The target is glutathione S-transferase from Aquisalinus.

Target sequence: MSVIFYDFPSAPSPRRARIILREKAIDHEARVVDMMQNDQMGEQFRAINPDCTVPALQLEDGAVLNDNWGIALWAEAVAPEPALLGKTASEKGQVGSWAARIDFQGTISFAEAFRNSHRNFKNRALPGPENYDQIPELAERGFAKLAVFMSRLDEHLDGRDFIAIDSFSIADIWALTTIDACRWIKAGPTPENHPNIIRWHETVSARKSTHL

Starting minibinder sequence: SEEIKNFAQQFRYLVDMSPEVEQEDTDDPNDYSGVDYDAFMADKMIQRFLREMLGDRAEKFKKLFKKYVKGGALKSRKDLKKLLDEFEKLLSQ

Predicted starting complex, target first:
């Protein structure tokens, strides 16, 4: 089975897909899209993924999955073990609910803070083919929402090894990639305020699949 | 080599995305890429990245990186380029 994984190794979003593919040992051809050179906006890549985003996973039948949820669903179907979406109905519900909560409350808050404040995203405040100017007030709200997210996640992790269920899942992958990116805006967890996140992070980041 | 080029690309990204170090005087705002050396090198993800990408060469790179640190920071994209160019040259010897 041969699939093409369009990646940029240090970026947070394609890192999610890379962790999934590594955890499941799914064979693929990796192709780097150099986002520092805006290769995702070039004619060649637009023909593959008109949304101009990574990750993108081109399947053997030519279908392109340009979203981490779609990639996770496909990966679990072709390689059920190790399960990253939960095994029982209850576990699948908990994993899905937590992954959505992490994206809505954490990842989007990070993106608002980062893309509306960072020097590299003038007129690129949103990913994709359209240009959008930065909105500083969205950055301010993003930082505020992110602080609440970190506090609530830390409280939730008290007495827990993993976020959603008793095993490593995409909820942990989603949170790990968002939390690691927060260092770029000095919004990462601290031992003083987030000791449970720090403990959890040490456990999940030790997994070889999560290394850059 | 391909390995060193991949390292350089990823290292540039990690530096460029890091929090800016306050700099008062730059002639080219697009050449600004300041990063605080101590904060950058204390990050466990960065430490692991250097160890895994460079192996035994990591200590040589860290010594070279510190050579380009001025006032506790790597201050420009130009200096970052010089650092990476010099590292690549050292490995070809």
């Amino acid at each position: 089975m041969s699939v093409i994984f369009y990646d940029f190794p240090s970026a947070p979003s394609p890192r999610r897909a890379r962790i999934i593919l590594r955890e499941k040992a799914i064979d693929h051809e990796a192709r780097v899209v150099d986002m520092m050179q805006n290769d995702q906006m070039g004619e060649q890549f637009r023909a593959i993924n008109p949304d101009c985003t990574v990750p993108a996973l081109q399947l053997e039948d030519g279908a392109v999955l340009n979203d981490n949820w779609g990639i996770a669903l496909w990966a679990e179907a072709v390689a059920p073990e190790p399960a990253l979406l939960g095994k029982t109905a209850s576990e699948k519900g908990q994993v899905g609910s937590w992954a959505a909560r992490i994206d809505f409350q954490g990842t989007i808050s990070f993106a608002e803070a980062f893309r509306n404040s960072h020097r590299n995203f003038k007129n690129r405040a949103l990913p994709g083919p359209e240009n959008y100017d930065q909105i500083p007030e969205l950055a301010e709200r993003g930082f505020a929402k992110l602080a609440v997210f970190m506090s609530r996640l830390d409280e939730h992790l008290d007495g827990r090894d993993f976020i959603a269920i008793d095993s490593f899942s995409i909820a942990d992958i989603w949170a790990l990639t968002t939390i690691d990116a927060c260092r770029w805006i000095k919004a990462g967890p601290t031992p003083e305020n987030h000791p449970n996140i720090i403990r959890w992070h040490e456990t999940v980041s030790a997994r070889k699949s999560t290394h850059l | 080599s391909e390995e060193i080029k991949n390292f350089a690309q990823q290292f540039r990204y990690l530096v460029d995305m890091s929090p800016e170090v306050e700099q008062e005087d730059t002639d080219d705002p697009n050449d600004y890429s300041g990063v605080d050396y101590d904060a950058f090198m204390a990050d466990k993800m960065i430490q692991r990245f250097l160890r895994e990408m460079l192996g035994d060469r990591a200590e040589k790179f860290k010594k070279l990186f510190k050579k380009y640190v001025k006032g506790g920071a790597l201050k420009s994209r130009k200096d970052l380029k010089k650092l990476l160019d010099e590292f690549e040259k050292l490995l070809s010897q």

All structures and binding effects described here are computed predictions, not measurements.

## Step 1: Gln10Asn/Met17Gln

Gln10Asn/Met17Gln, in helix 1, scores below the starting design, which remains the parent. Binder Gln10 originally hydrogen-bonds to target Ser10, while Met17 lies against target Phe114, Asn120, Phe121 and Trp184. The variant cannot be placed reliably, but a shorter amide may fall short of Ser10, and polar glutamine may suit the aromatic cluster poorly.

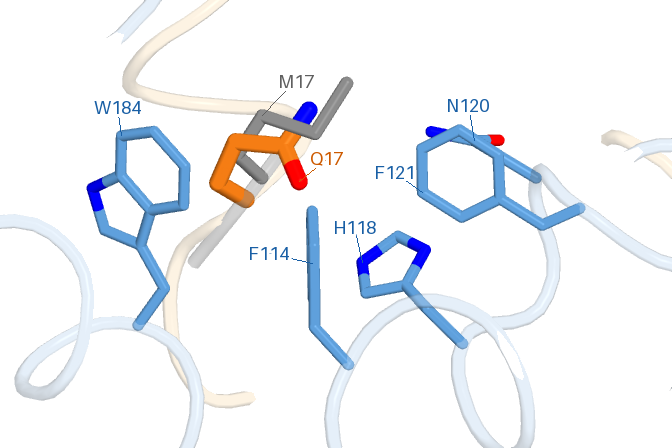
Met17Gln is shown with the old side chain gray, the new one orange, and target Phe114, His118, Asn120, Phe121 and Trp184 blue. The close-ups each come from a single predicted structure, whose polar contacts are dashed; the text follows the consensus of the predictions, so the two can differ.

## Step 2: Asp16Tyr/Glu20Gln

Asp16Tyr/Glu20Gln is predicted to be tolerated, leaving the parent unchanged. In helix 1, Tyr16 keeps contact with target Met36 and Asn120, while Gln20 in the following loop only grazes target His118. Both salt bridges to target Arg119 disappear, suggesting that they are dispensable.

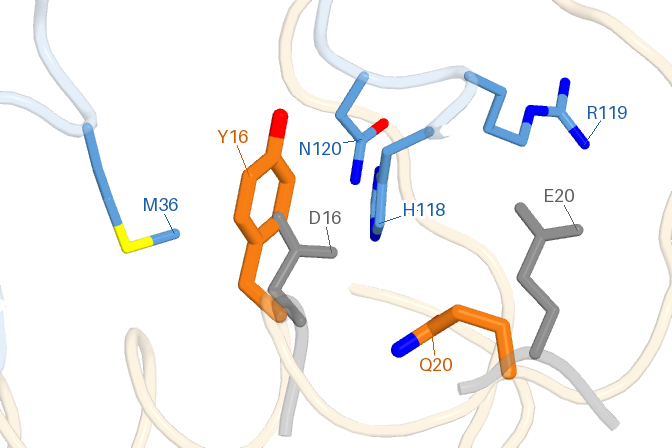
Asp16Tyr/Glu20Gln is shown with target Met36, His118, Arg119 and Asn120.

## Step 3: Tyr13Leu/Pro19Val

Tyr13Leu/Pro19Val scores far below the parent and is discarded. In the parent, Tyr13 of helix 1 nestles among target Phe8, Ser10, Ala11, Met36 and Trp184, and loop residue Pro19 rests on target Trp184 and Lys186. No dependable model of the new complex emerges. Losing either the broad ring or proline's backbone constraint could be responsible.

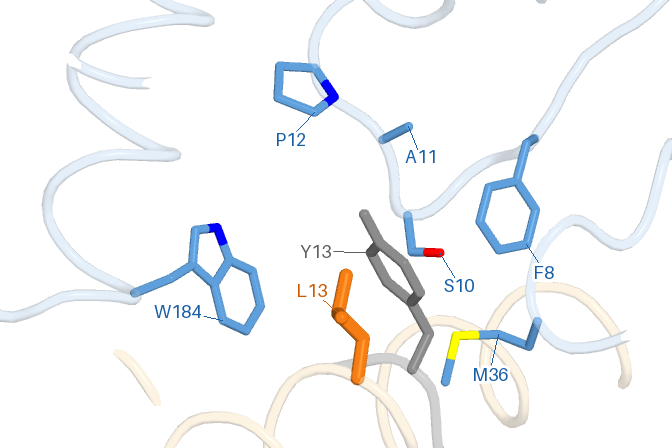
Tyr13Leu is shown with target Phe8, Ser10, Met36 and Trp184.

## Step 4: Tyr13Phe/Arg48Ile

With Tyr13Phe/Arg48Ile, the design scores about level with the parent, which is retained. Binder Phe13 touches the same target residues as tyrosine, suggesting that the ring matters more than the hydroxyl. In helix 3, Ile48 still meets target His211 but lacks arginine's hydrogen bond to the backbone of target Ser205.

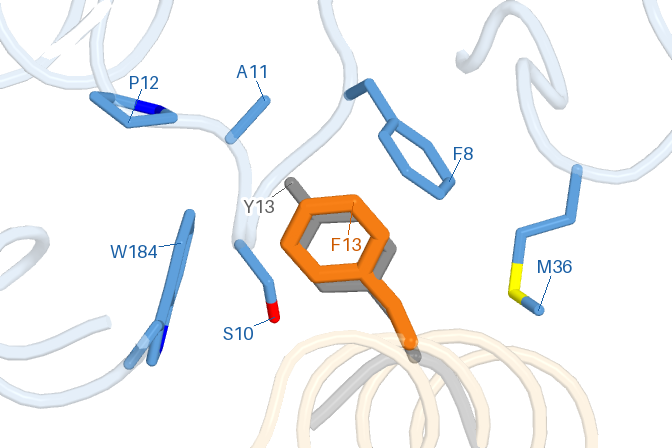
Tyr13Phe is shown among target Phe8, Ser10, Ala11, Met36 and Trp184.

## Step 5: Asp16Thr/Lys44Arg

Asp16Thr/Lys44Arg is predicted to be neutral and is not carried forward. Binder Thr16 keeps only the contact with target Met36, and position 44 in helix 3 has no lasting partner before or after. Salt bridges to target Arg119 and Arg183 are lost, perhaps partly offset by a new one between binder Glu20 and target Lys186.

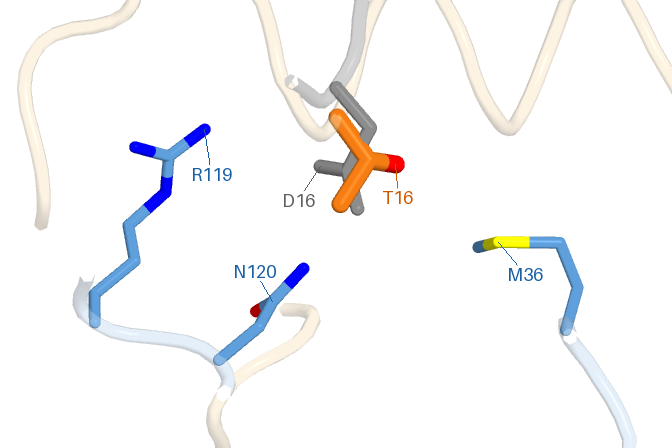
Asp16Thr is shown beside target Met36, Arg119 and Asn120.

## Step 6: Arg48Gln/Glu52Asp

Arg48Gln/Glu52Asp is predicted to be strongly advantageous, and the variant becomes the parent. Both shortened helix 3 side chains still touch target His211, with Asp52 preserving the hydrogen bond, although position 48 loses its bond to target Ser205. Binder Leu14 now reaches target Leu212, and binder Gln10 reaches target Phe8. Shorter side chains may let the binder seat more closely, but neither mutation can be credited alone.

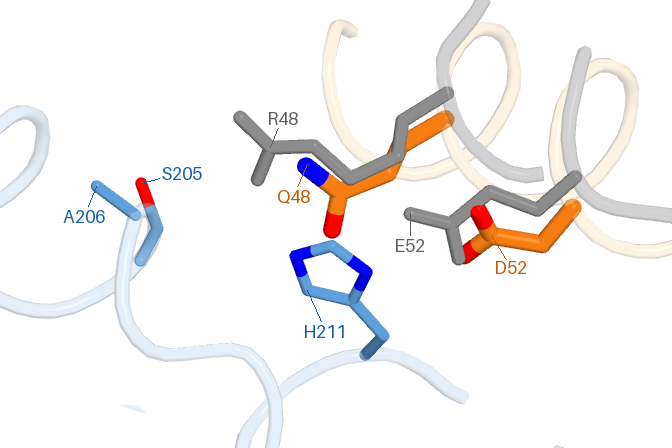
Arg48Gln/Glu52Asp is shown with target Ser205, Ala206 and His211.

## Step 7: Leu14Phe/Lys44Ser

Leu14Phe/Lys44Ser scores far below the new parent and is dropped. In helix 1, Phe14 keeps leucine's contacts with target Ser10 and Leu212. Binder position 44 exchanges a salt bridge to target Glu202, present in this parent, for a hydrogen bond to target Arg183. Binder Met45 loses target Leu212, so the added bulk or the lost charge may unsettle helix 3.

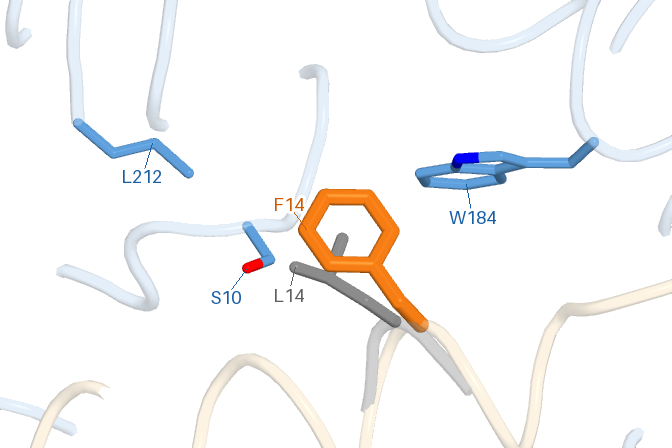
Leu14Phe is shown with target Ser10, Trp184 and Leu212.

## Step 8: Thr26Ser/Met45Tyr

Thr26Ser/Met45Tyr is predicted to be tolerated, and the parent stays. Binder loop position 26 makes no persistent contact in either form. In helix 3, Tyr45 keeps methionine's contact with target Asp180 and trades target Leu212 for Arg15 and Arg183. Binder Asp52 and Met53 pick up Leu212, which may balance the exchange.

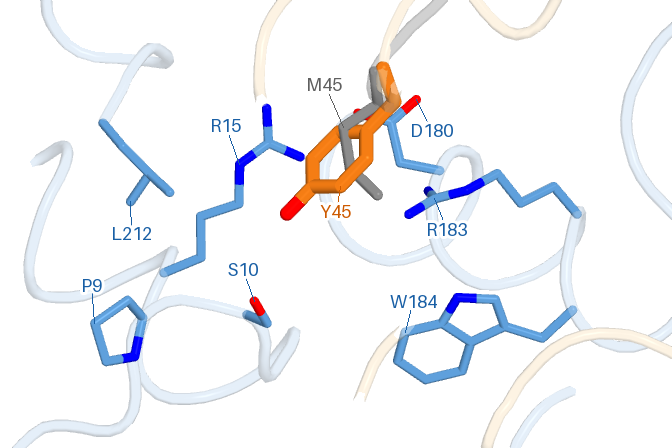
Met45Tyr is shown with target Arg15, Asp180, Arg183 and Leu212.

## Step 9: Asp16Ser/Glu20Phe

Asp16Ser/Glu20Phe is predicted to be damaging and is set aside. Binder Ser16 hydrogen-bonds through the backbone but loses target Met36, while Phe20 gives up target Arg119 without finding another partner. Since steps 2 and 5 tolerate losing that salt bridge, the missing Met36 contact or an exposed hydrophobic ring is a likelier cause.

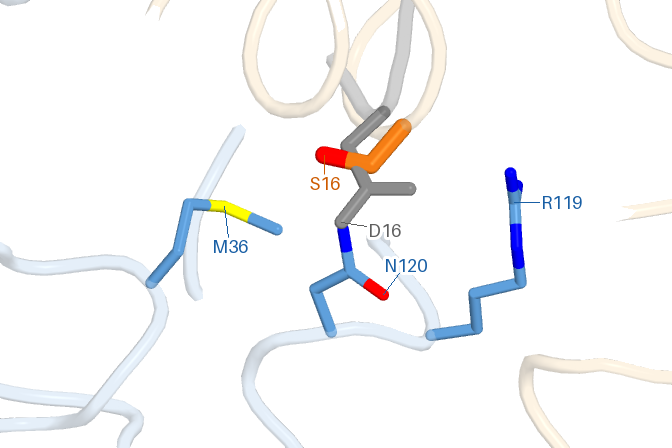
Asp16Ser is shown beside target Met36, Arg119 and Asn120.

## Step 10: Asp36Arg/Arg77Met

The Asp36Arg/Arg77Met variant scores below the parent and is not kept. In a binder loop, Arg36 puts a positive charge near target Lys186, which aspartate only brushes. In helix 5, Met77 removes a like-charge pairing with target Arg119 but also a hydrogen bond to target Asn120. The new repulsion and lost bond may outweigh that relief.

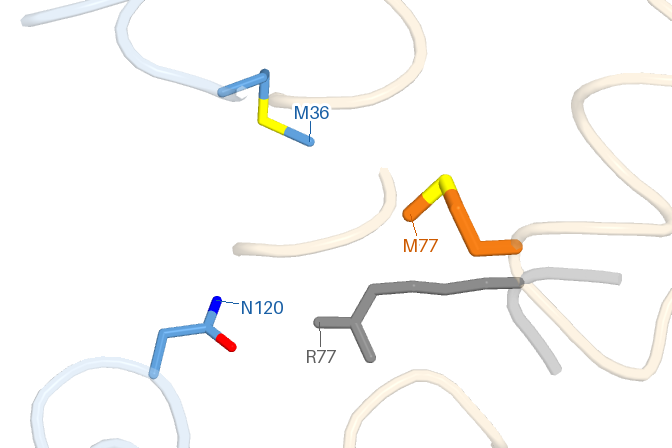
Arg77Met is shown with target Met36 and Asn120.

## Step 11: Tyr13Ala/Asp31Tyr

Tyr13Ala/Asp31Tyr is predicted to be severely damaging, so the parent stands. Of tyrosine's target partners, binder Ala13 retains only Phe8, and nearby binder Gln9 and Gln10 also lose contacts. Binder loop position 31 gives up just a glancing contact with target Arg119, making the space vacated at position 13 the more plausible cause.

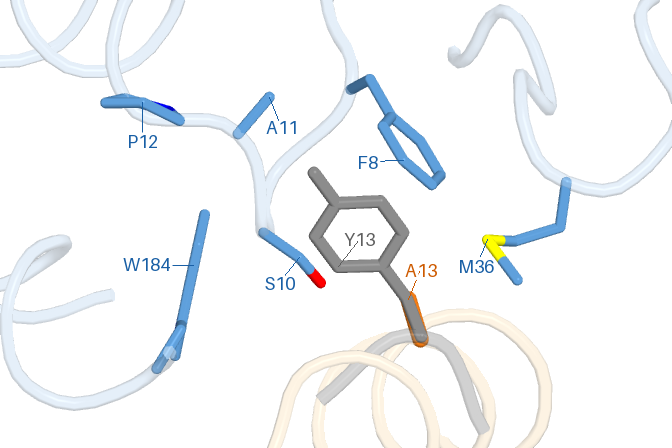
Tyr13Ala is shown among target Phe8, Ser10, Met36 and Trp184.

## Step 12: Asp52Tyr/Arg77Gln

Asp52Tyr/Arg77Gln scores far below the parent and is discarded. Binder Tyr52 leans on target Leu212 instead of hydrogen-bonding to target His211, and Gln77 loses the bond to target Asn120. The bulky ring may fit poorly at the target's chain end, although step 10 also replaces Arg77 and fares worse.

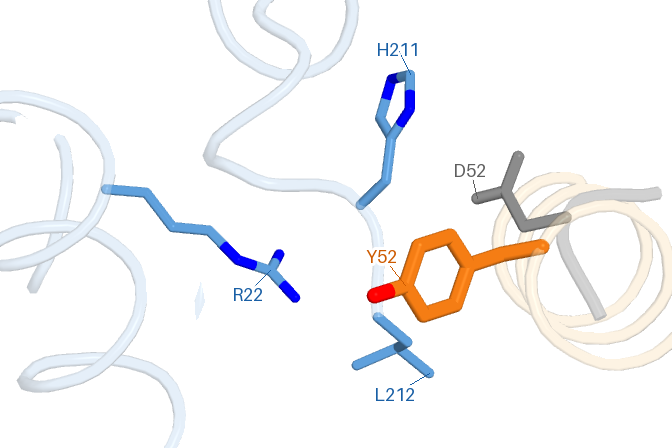
Asp52Tyr is shown with target Arg22, His211 and Leu212.

## Step 13: Arg12Leu/Tyr13Ile

Arg12Leu/Tyr13Ile, in helix 1, is predicted to be highly damaging and is dropped. The variant's placement on the target is uncertain. In the parent, Arg12 merely skims target Met36 whereas Tyr13 is extensively engaged, suggesting that branched isoleucine substitutes poorly for a flat ring.

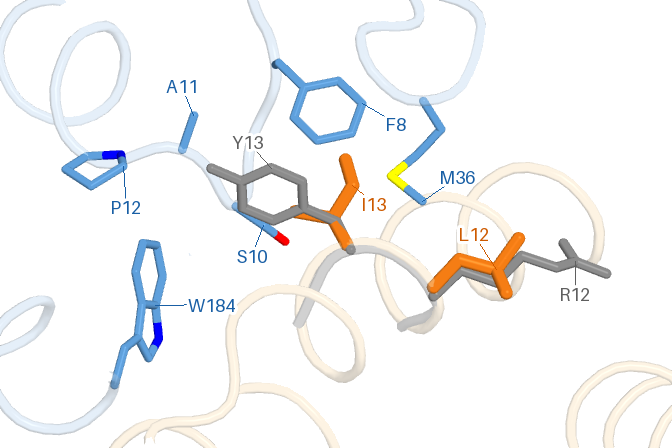
Arg12Leu/Tyr13Ile is overlaid on the parent's pose, with target Phe8, Ser10, Met36 and Trp184.

## Step 14: Val35Ile/Phe49Val

With Val35Ile/Phe49Val, the design scores below the parent, which is retained. Binder loop position 35 has no stable target partner before or after. In helix 3, Val49 still touches target Leu212, but binder Leu14 and Met45 no longer do. The larger phenylalanine may help organize this hydrophobic patch.

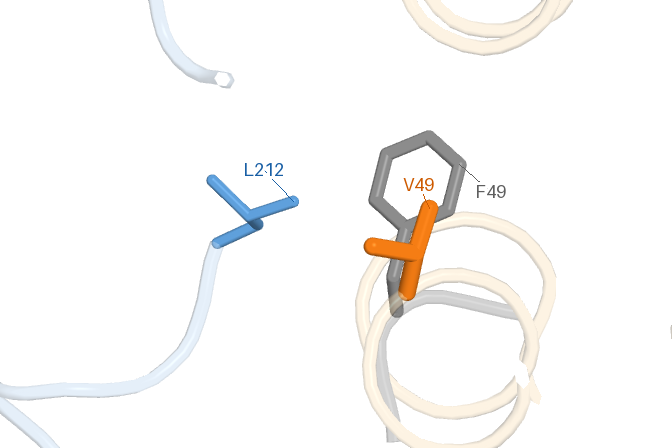
Phe49Val is shown beside target Leu212.

## Step 15: Tyr13His/Leu14Phe

Tyr13His/Leu14Phe scores far below the parent and is not carried forward. Binder His13 keeps tyrosine's neighbors and adds a hydrogen bond to target Ser10, while Phe14 gains target Trp184, so the contacts do not explain the result. Histidine may be too polar here, or the cost may lie with Phe14, shared with step 7.

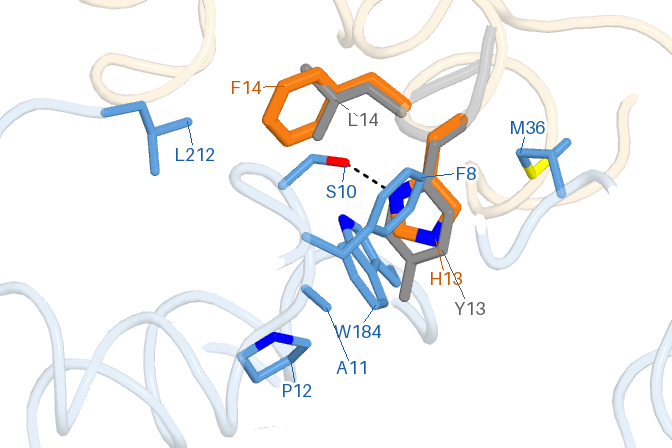
Tyr13His/Leu14Phe is shown with target Phe8, Ser10, Met36, Trp184 and Leu212.

## Step 16: Leu14Glu/Met45Tyr

Leu14Glu/Met45Tyr scores far above the parent and replaces it. Binder Glu14 gives up target Leu212 but hydrogen-bonds to target Ser10 and Trp184 and forms a salt bridge with target Arg183. Binder Tyr45 lies against target Asp180 and Arg183. Elsewhere, binder Asp27 pairs with target Lys122, while Asp52 loses its hydrogen bond to target His211.

Because Met45Tyr brings no gain alongside Thr26Ser in step 8, Glu14 probably drives the improvement, possibly in cooperation with Tyr45. Its carboxylate can accept hydrogen bonds and complement a positive charge, which neither leucine nor phenylalanine can match.

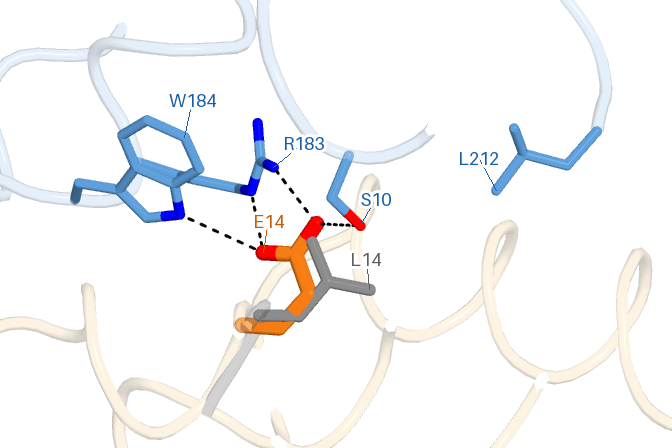
Leu14Glu is shown with target Ser10, Arg183, Trp184 and Leu212.

## Step 17: Glu14Pro/Ser18Phe

Glu14Pro/Ser18Phe is predicted to be severely damaging and is discarded. No trustworthy pose is obtained. Proline cannot reproduce glutamate's polar contacts and probably distorts helix 1, while phenylalanine may disturb the loop where binder Ser18 makes a backbone hydrogen bond with target His118.

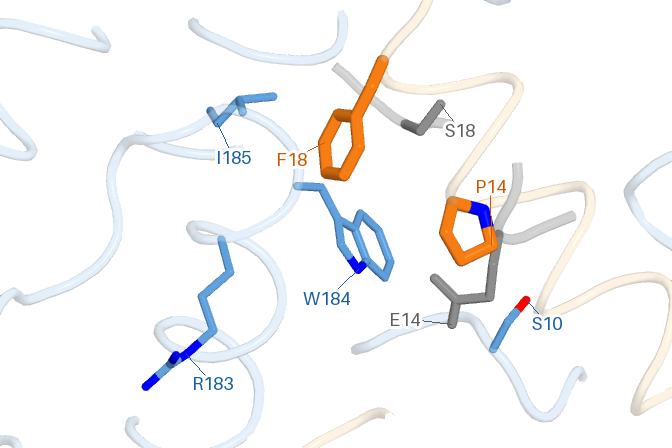
Glu14Pro/Ser18Phe is shown with target Ser10, Arg183, Trp184 and Ile185.

## The final design

The best design comes from step 16 and carries Leu14Glu/Met45Tyr/Arg48Gln/Glu52Asp. It scores far above the starting design, and its interface is predicted with confidence.

Final sequence: SEEIKNFAQQFRYEVDMSPEVEQEDTDDPNDYSGVDYDAFMADKYIQQFLRDMLGDRAEKFKKLFKKYVKGGALKSRKDLKKLLDEFEKLLSQ

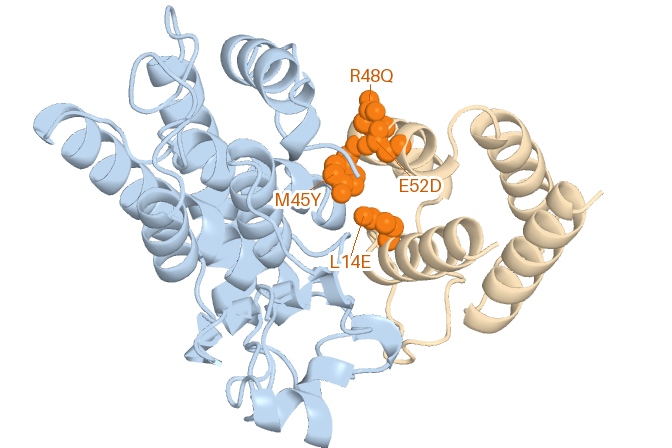
The final complex is shown with the target pale blue, the binder pale orange and the side chains that differ from the start as orange spheres.

The predictions favor an interface built on binder helix 1. Position 13 suits tyrosine or phenylalanine against target Phe8, Met36 and Trp184, and position 14 suits glutamate facing target Ser10, Arg183 and Trp184. Binder Gln10 supplies hydrogen bonds, while Met17 and Pro19 offer nonpolar surface to the target's aromatic residues, although none of these three is tested alone.

In helix 3, the favored combination is the shorter polar pair Gln48 and Asp52, with Phe49 against target Leu212 and tyrosine or methionine at position 45. Binder Lys44 and Arg77 appear worth keeping, whereas the salt bridges to target Arg119 appear optional.

With the caution that all mutations come in pairs, the predictions disfavor aliphatic residues or histidine at binder position 13, phenylalanine or proline at 14, bulky rings at 20 and 52, and a positive charge beside target Lys186.